The target was ribosome-binding factor A from Erysipelotrichales: MVLKKEKMNNIIQRELSTILQTEVKDPSIGFCTITGVDTTADLSISKIYVSFLNKNTKKSMEALERSKGFIRSLLAKRLTIRKCPELHFVLDTSLEYGNKIDNIIEELNEKGES

The starting design was a 79-residue helical minibinder: HPEDEEDEEKDRLLQTLLNILMFDIPLFEKERKKNPEEAEKLKKIVERIMKALEKYGKNRPYFRKEVKKYRKKLEKILQ

Folding the sequences together gives this model.
């Protein structure tokens, strides 16, 4: 069963990735990738999990936070719904970036059995 | 919108990898001269993502076409 929030999560991840690629020009952010989105059931708040390849992740998070209002305003224009969720950027420190990618691939392997 | 939740979840994971690829290839291009050691790590991750999309998305023409497009983009960057 696909929850309404999961459809929103996919849309937000796609649109934010485009915004970070094309509209946000702060070099202090560095190598930033969105690794997941978790939106509350009432669609009011989206946690945006981010990972950085650069060493100074605290500086990069601070730069991302400075741009949060600009990013949300662009996201709101790209969404076709009346309410854009509040964005909460969360540093993904549970695994190294490469290991997170491997976990996604392993989940695909488990589901890819014919 | 079928009720096949397993196929839909697999498509979601494939789409997540593709979204990451869409972000990481331009990031590699942007940073490769400035941060070559870190950019090389990113390139290896990009290659793993493309291989997974080819393997697990092979029966889905959308993912097959998208990964081929991004392989071409990476090749152009490396020229």
């Amino acid at each position: 069963m696909v929850l309404k929030k999961e459809k929103m999560n996919n849309i937000i991840q796609r649109e934010l990735s485009t915004i970070l690629q094309t509209e946000v020009k702060d070099p202090s952010i560095g190598f930033c990738t969105i690794t997941g989105v978790d939106t509350t059931a009432d669609l009011s708040i989206s946690k945006i999990y981010v990972s950085f390849l650069n060493k100074n992740t605290k500086k990069s998070m601070e730069a991302l936070e400075r741009s949060k209002g600009f990013i949300r305003s662009l996201l709101a224009k790209r969404l076709t719904i009346r309410k854009c969720p509040e964005l909460h950027f969360v540093l993904d420190t549970s695994l190294e970036y490469g290991n997170k990618i491997d976990n996604i691939i392993e989940e695909l392997n488990e589901k890819g059995e014919s | 919108h079928p009720e096949d939740e397993e196929d839909e979840e697999k498509d979601r994971l494939l789409q997540t990898l593709l979204n990451i690829l869409m972000f990481d290839i331009p990031l590699f291009e942007k940073e490769r001269k400035k941060n070559p050691e870190e950019a090389e790590k990113l390139k290896k991750i990009v290659e793993r993502i493309m291989k997974a999309l080819e393997k697990y998305g092979k029966n889905r023409p959308y993912f097959r076409k998208e990964v081929k497009k991004y392989r071409k983009k990476l090749e152009k960057i490396l020229q």

The site spanned helices near both ends of the target's sequence, along with strands and loops. Everything said here about binding was inferred from predicted structures, and nothing was measured. Changed residues always belong to the binder, and the parent is the best design up to that point.

The first candidate made E6D and L27S in the first helix. The starting design had no reliable pose, so neither old residue had known contacts. The variant was predicted to bind about as tightly as the parent. It remained unplaced and was dropped.

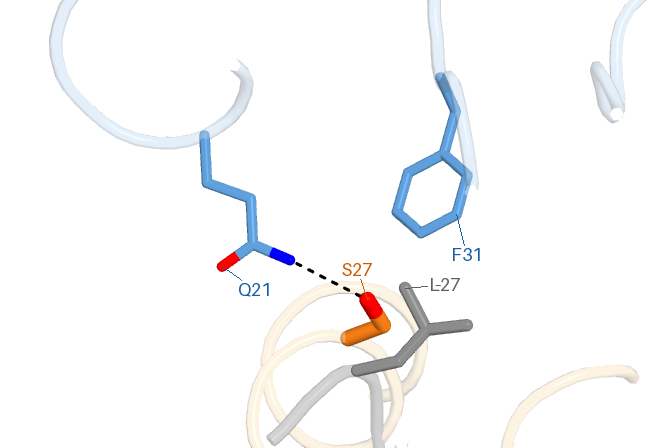
L27S near target Q21 and F31, with the old binder laid onto the new pose, the old side chain gray, the new orange and target residues blue. Only one of the repeated predictions is pictured each time, with dashes for its possible hydrogen bonds; some don't hold up in repeat predictions, and the text doesn't count them.

E5K and E9K reversed two charges, again without known partners. Following these changes, the target was expected to be bound as well as before. No pose settled, and the parent stayed.

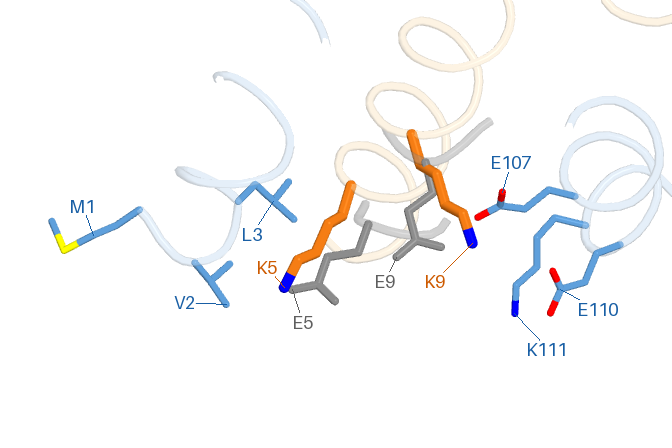
E5K and E9K with target M1, V2, L3, E107, E110 and K111.

Next came F23H, E31D and R48V, also at unplaced residues. Under them, the modelled interface became neither stronger nor weaker. The pose remained uncertain, and they were set aside.

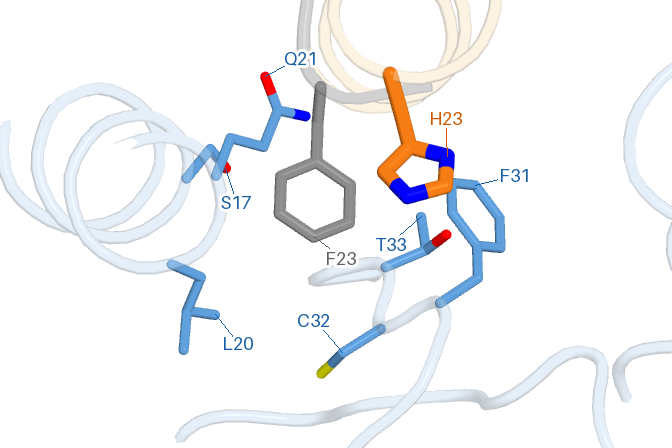
F23H with target S17, Q21, F31 and T33.

D11E lengthened an acidic side chain of unknown contacts. Taken alone, it was predicted to tighten binding, and the candidate became the parent. A credible pose emerged, but E11 held no consistent contact in it, leaving the gain unexplained.

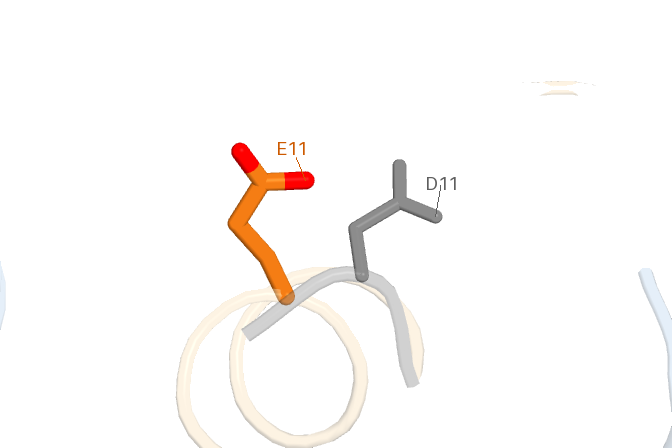
D11E, with no target residue near enough to draw.

E6M, M22R and Y56F followed. E6 had formed a salt bridge with target K111, M22 had grazed target R14 and Q21, and Y56 had lain against target L108, N109 and E113, hydrogen-bonding to N109. Predicted binding stayed level, and the parent was retained. M6 still touched K111, R22 brushed Q21, and F56 kept L108 and N109, suggesting that the lost polar bonds were dispensable here.

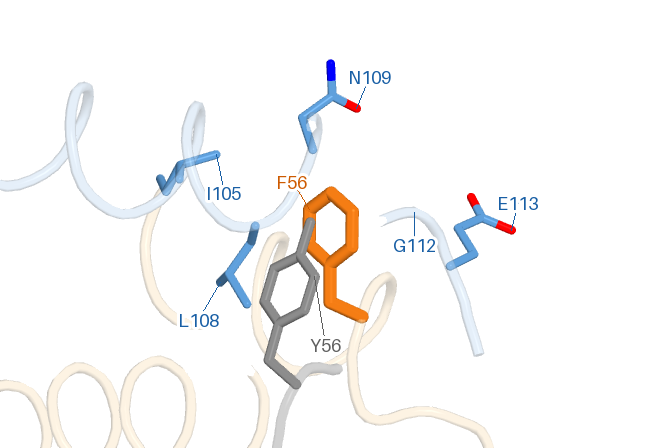
Y56F with target L108, N109 and E113.

D4E and E8L altered a residue with no regular partner and one resting on target M1. The computed interface was about as strong as before, so neither was kept. E4 paired with target K7 and L8 met target L3, E6 and K7, but contacts lost elsewhere may have offset these.

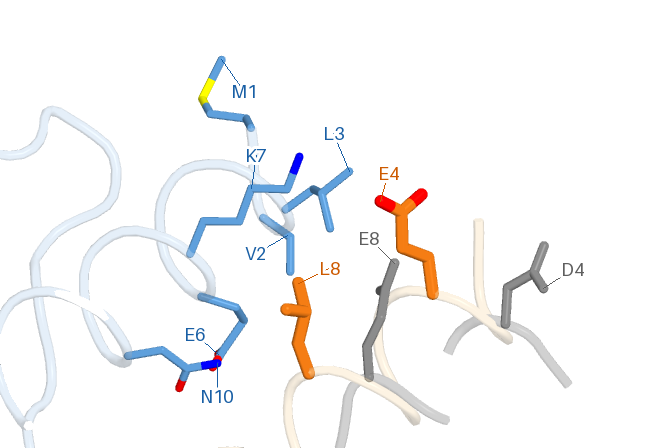
D4E and E8L with target M1, L3, E6 and K7.

E8L returned with E9K and I45N. E8 had touched target M1, E9 had paired with target K111, and I45 had leaned on target Y97. This variant was predicted to bind more tightly and became the parent. The pose shifted: L8 lay against target L3, E6, K7 and N10, K9 against target E6, and N45 against target I101, while E11 gained a salt bridge to target R14. Lysine plausibly suited its acidic neighbour, though no change could be credited separately.

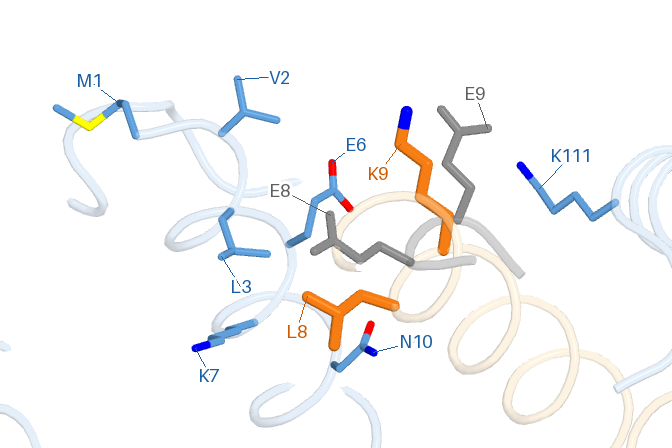
E8L and E9K with target L3, E6, K7, N10 and K111.

In L14Q, L27F and N59L, the original leucines had touched target L108 and L53 respectively, while N59 had no lasting partner. The target was expected to be bound far worse, and the candidate was discarded. No dependable pose survived; a polar group or bulkier ring may have disrupted the leucine pairings.

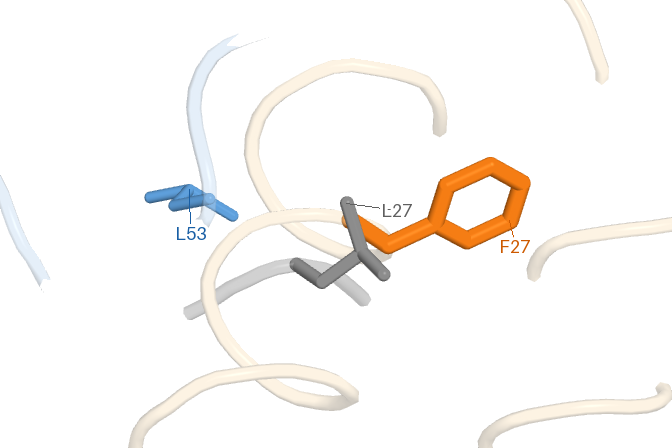
L27F near target L53, with the variant laid onto the earlier design's pose.

N19L, M22I and K58I came next. N19 had hydrogen-bonded to target S17, T33 and I34, M22 had rested on target Q21, and K58 had paired with target E113. The modelled interface became far weaker, and the parent stood. The pose dissolved, perhaps because hydrocarbon side chains could replace neither asparagine's hydrogen bonds nor lysine's charge.

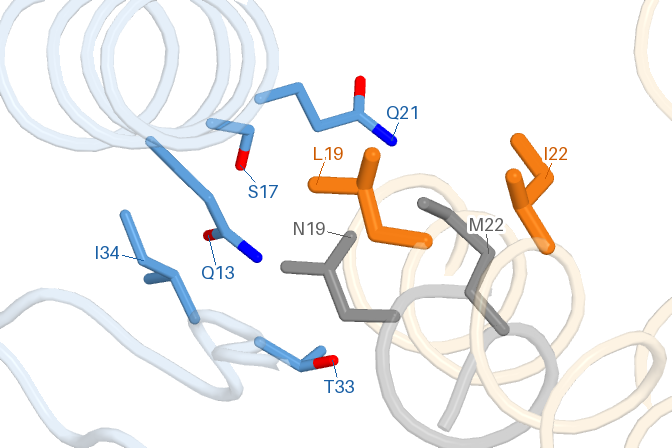
N19L and M22I with target S17, Q21, T33 and I34.

E11F, R48I and A52V replaced salt-bridge partners of target R14 and D102, respectively, and an alanine against target I105. Predicted binding was far weaker, and the variant was dropped. It had no trustworthy pose, possibly through lost charge pairing or crowding at I105.

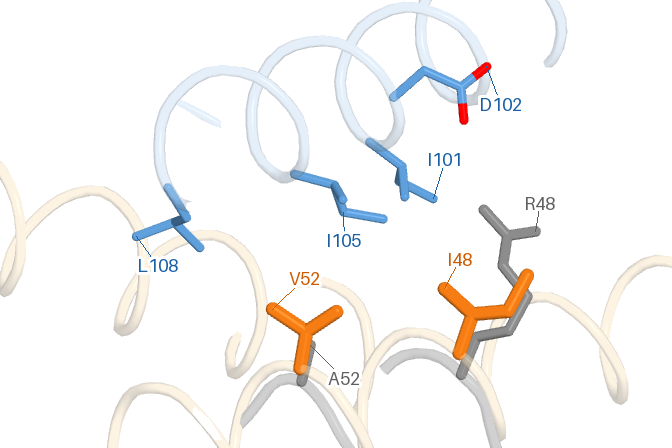
R48I and A52V with target D102 and I105.

D4E was tried again, with E5L and P26V. D4 had skimmed target L3, E5 had sat against target V2 and near the like-charged target E6, and P26 had no stable contact. The target was expected to be bound far better, and all three were carried forward. E4 bridged to target K7, L5 covered V2 and E6, and V26 and M22 met target F31. Relieved repulsion, added nonpolar contact and removal of a helix-distorting proline could each have helped.

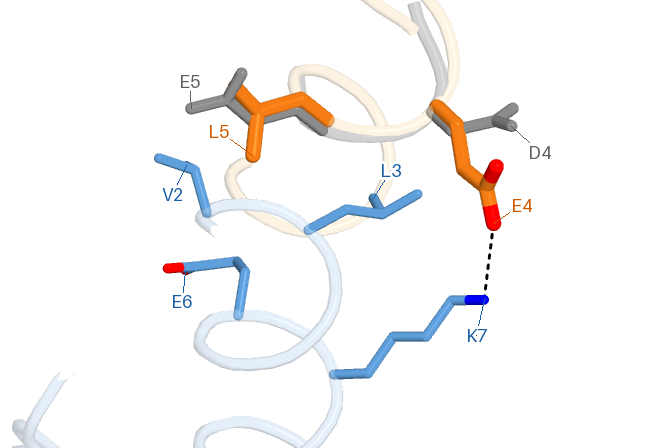
D4E and E5L with target V2, L3, E6 and K7.

L8R, L13M and K55L changed residues lying against target L3, E6 and K7; target I104, E107, L108 and K111; and target E113, respectively. The computed interface weakened, so the parent remained. M13 kept the same neighbours, but R8 lost L3 and brought positive charge beside K7, while L55 lost its contact. Either could have been costly.

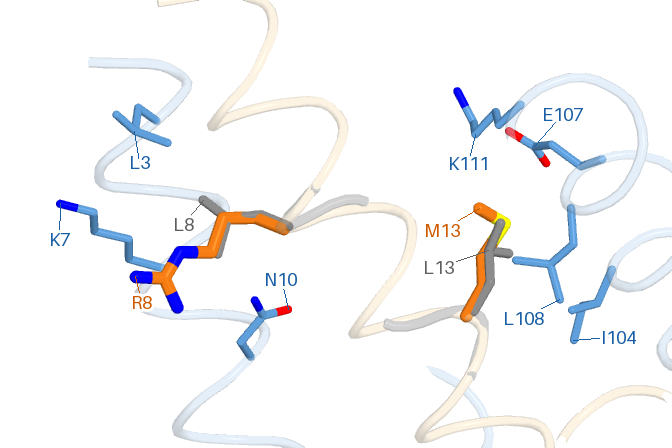
L8R and L13M with target L3, K7, I104, E107, L108 and K111.

L13F enlarged that same leucine, alongside G57S at a position without steady contact. The variant was predicted to bind far less tightly and was rejected. F13 retained all of leucine's partners and S57 gained none, so contacts did not explain the drop, though the ring may have fitted poorly.

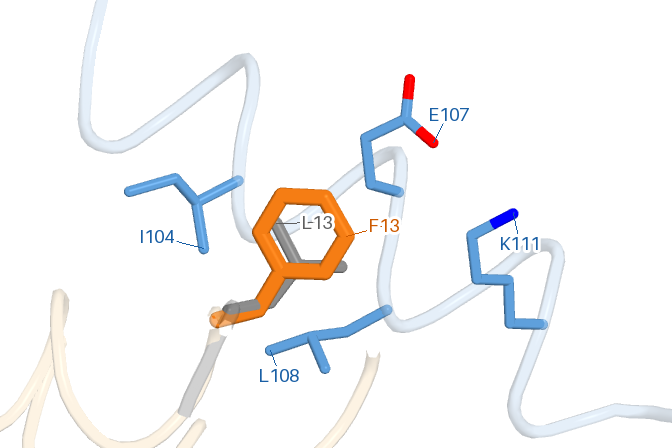
L13F with target I104, E107, L108 and K111.

N45V, Y56L and N59Y followed. N45 had touched target I101, Y56 had spanned target L108, N109, G112 and E113, and N59 had grazed target S114. The target was expected to be bound worse, and the parent was kept. V45 only brushed I101, L56 reached just L108 and S114, and Y59 met E113. Since phenylalanine had earlier been tolerated at 56, the ring may have mattered more than the hydroxyl.

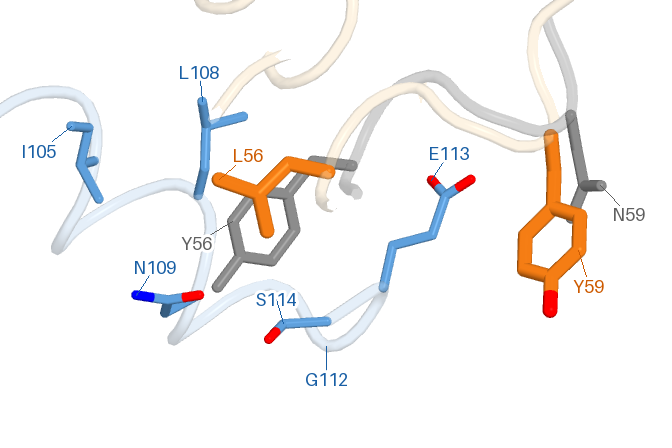
Y56L and N59Y with target L108, N109, G112, E113 and S114.

E11L, L13Q and F23M replaced the partner of target R14, the leucine against target I104 and L108, and a ring nestled among target F31, T33, S51, F52, L53 and L95. The modelled interface weakened, and the changes were dropped. L11 lost the salt bridge, Q13 hydrogen-bonded to target E107, and M23 lost F31, F52 and L95 while reaching target Y97. The new contacts apparently did not repay the losses.

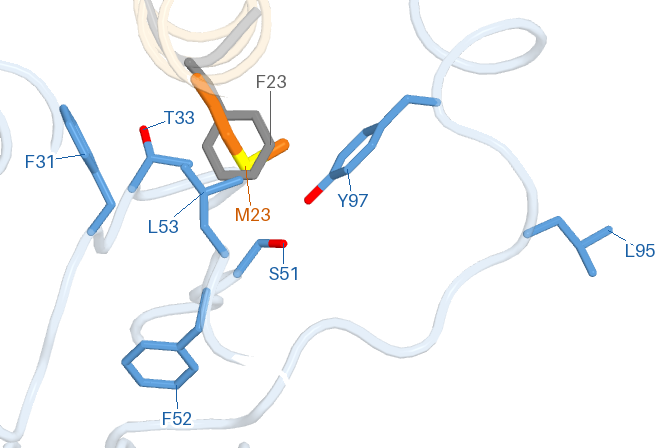
F23M with target F31, T33, S51, F52, L53, L95 and Y97.

R12G and R48K altered two arginines. R12 had formed a salt bridge with target E6 and hydrogen bonds to target N10 and V37, and R48 had paired with target D102 while touching target I105. This variant was predicted to bind more tightly and became the parent. K48 preserved both contacts, whereas G12 merely grazed target N10 and Q13. The contacts did not explain the improvement.

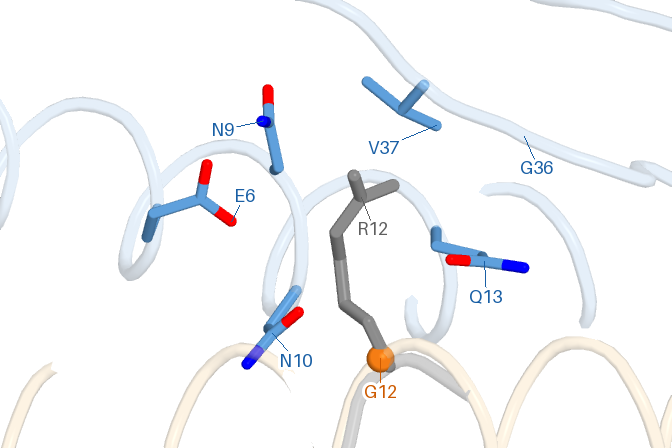
R12G with target E6, N10, Q13 and V37.

That candidate was the best overall, with a confident modelled interface and far better predicted binding than the start: HPEELEDLKKEGLLQTLLNILMFDIVLFEKERKKNPEEAEKLKKNVEKIMKALEKYGKNRPYFRKEVKKYRKKLEKILQ

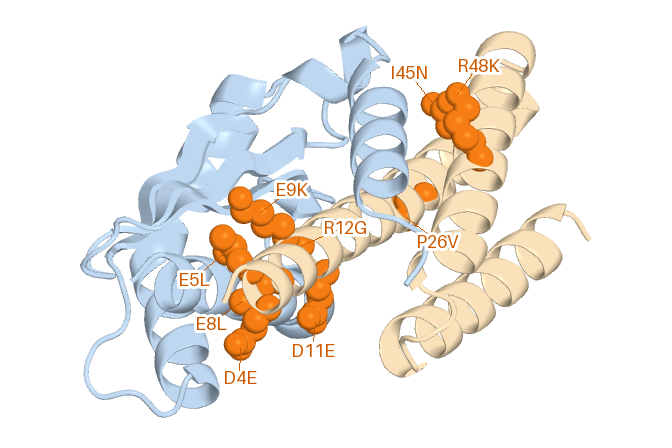
The final complex, with the target pale blue, the binder pale orange and side chains differing from the start as orange spheres.

For this target, the predictions favored nonpolar contact in three places: binder L5 and L8 against target V2 and L3; F23, V26 and L27 around target F31 and L53; and L13, L14, A52 and an aromatic residue at 56 along the target helix bearing I104, I105 and L108. They also favored polar partners: N19 for target S17 and the neighbouring strand, an acid at 11 for target R14, and positive charges at 48 and 58 for target D102 and E113. Position 12 needed no side chain. They disfavored like charges beside target E6 or K7, replacing L13, and trading those polar partners for hydrophobic residues, although most of these lessons rested on changes made together.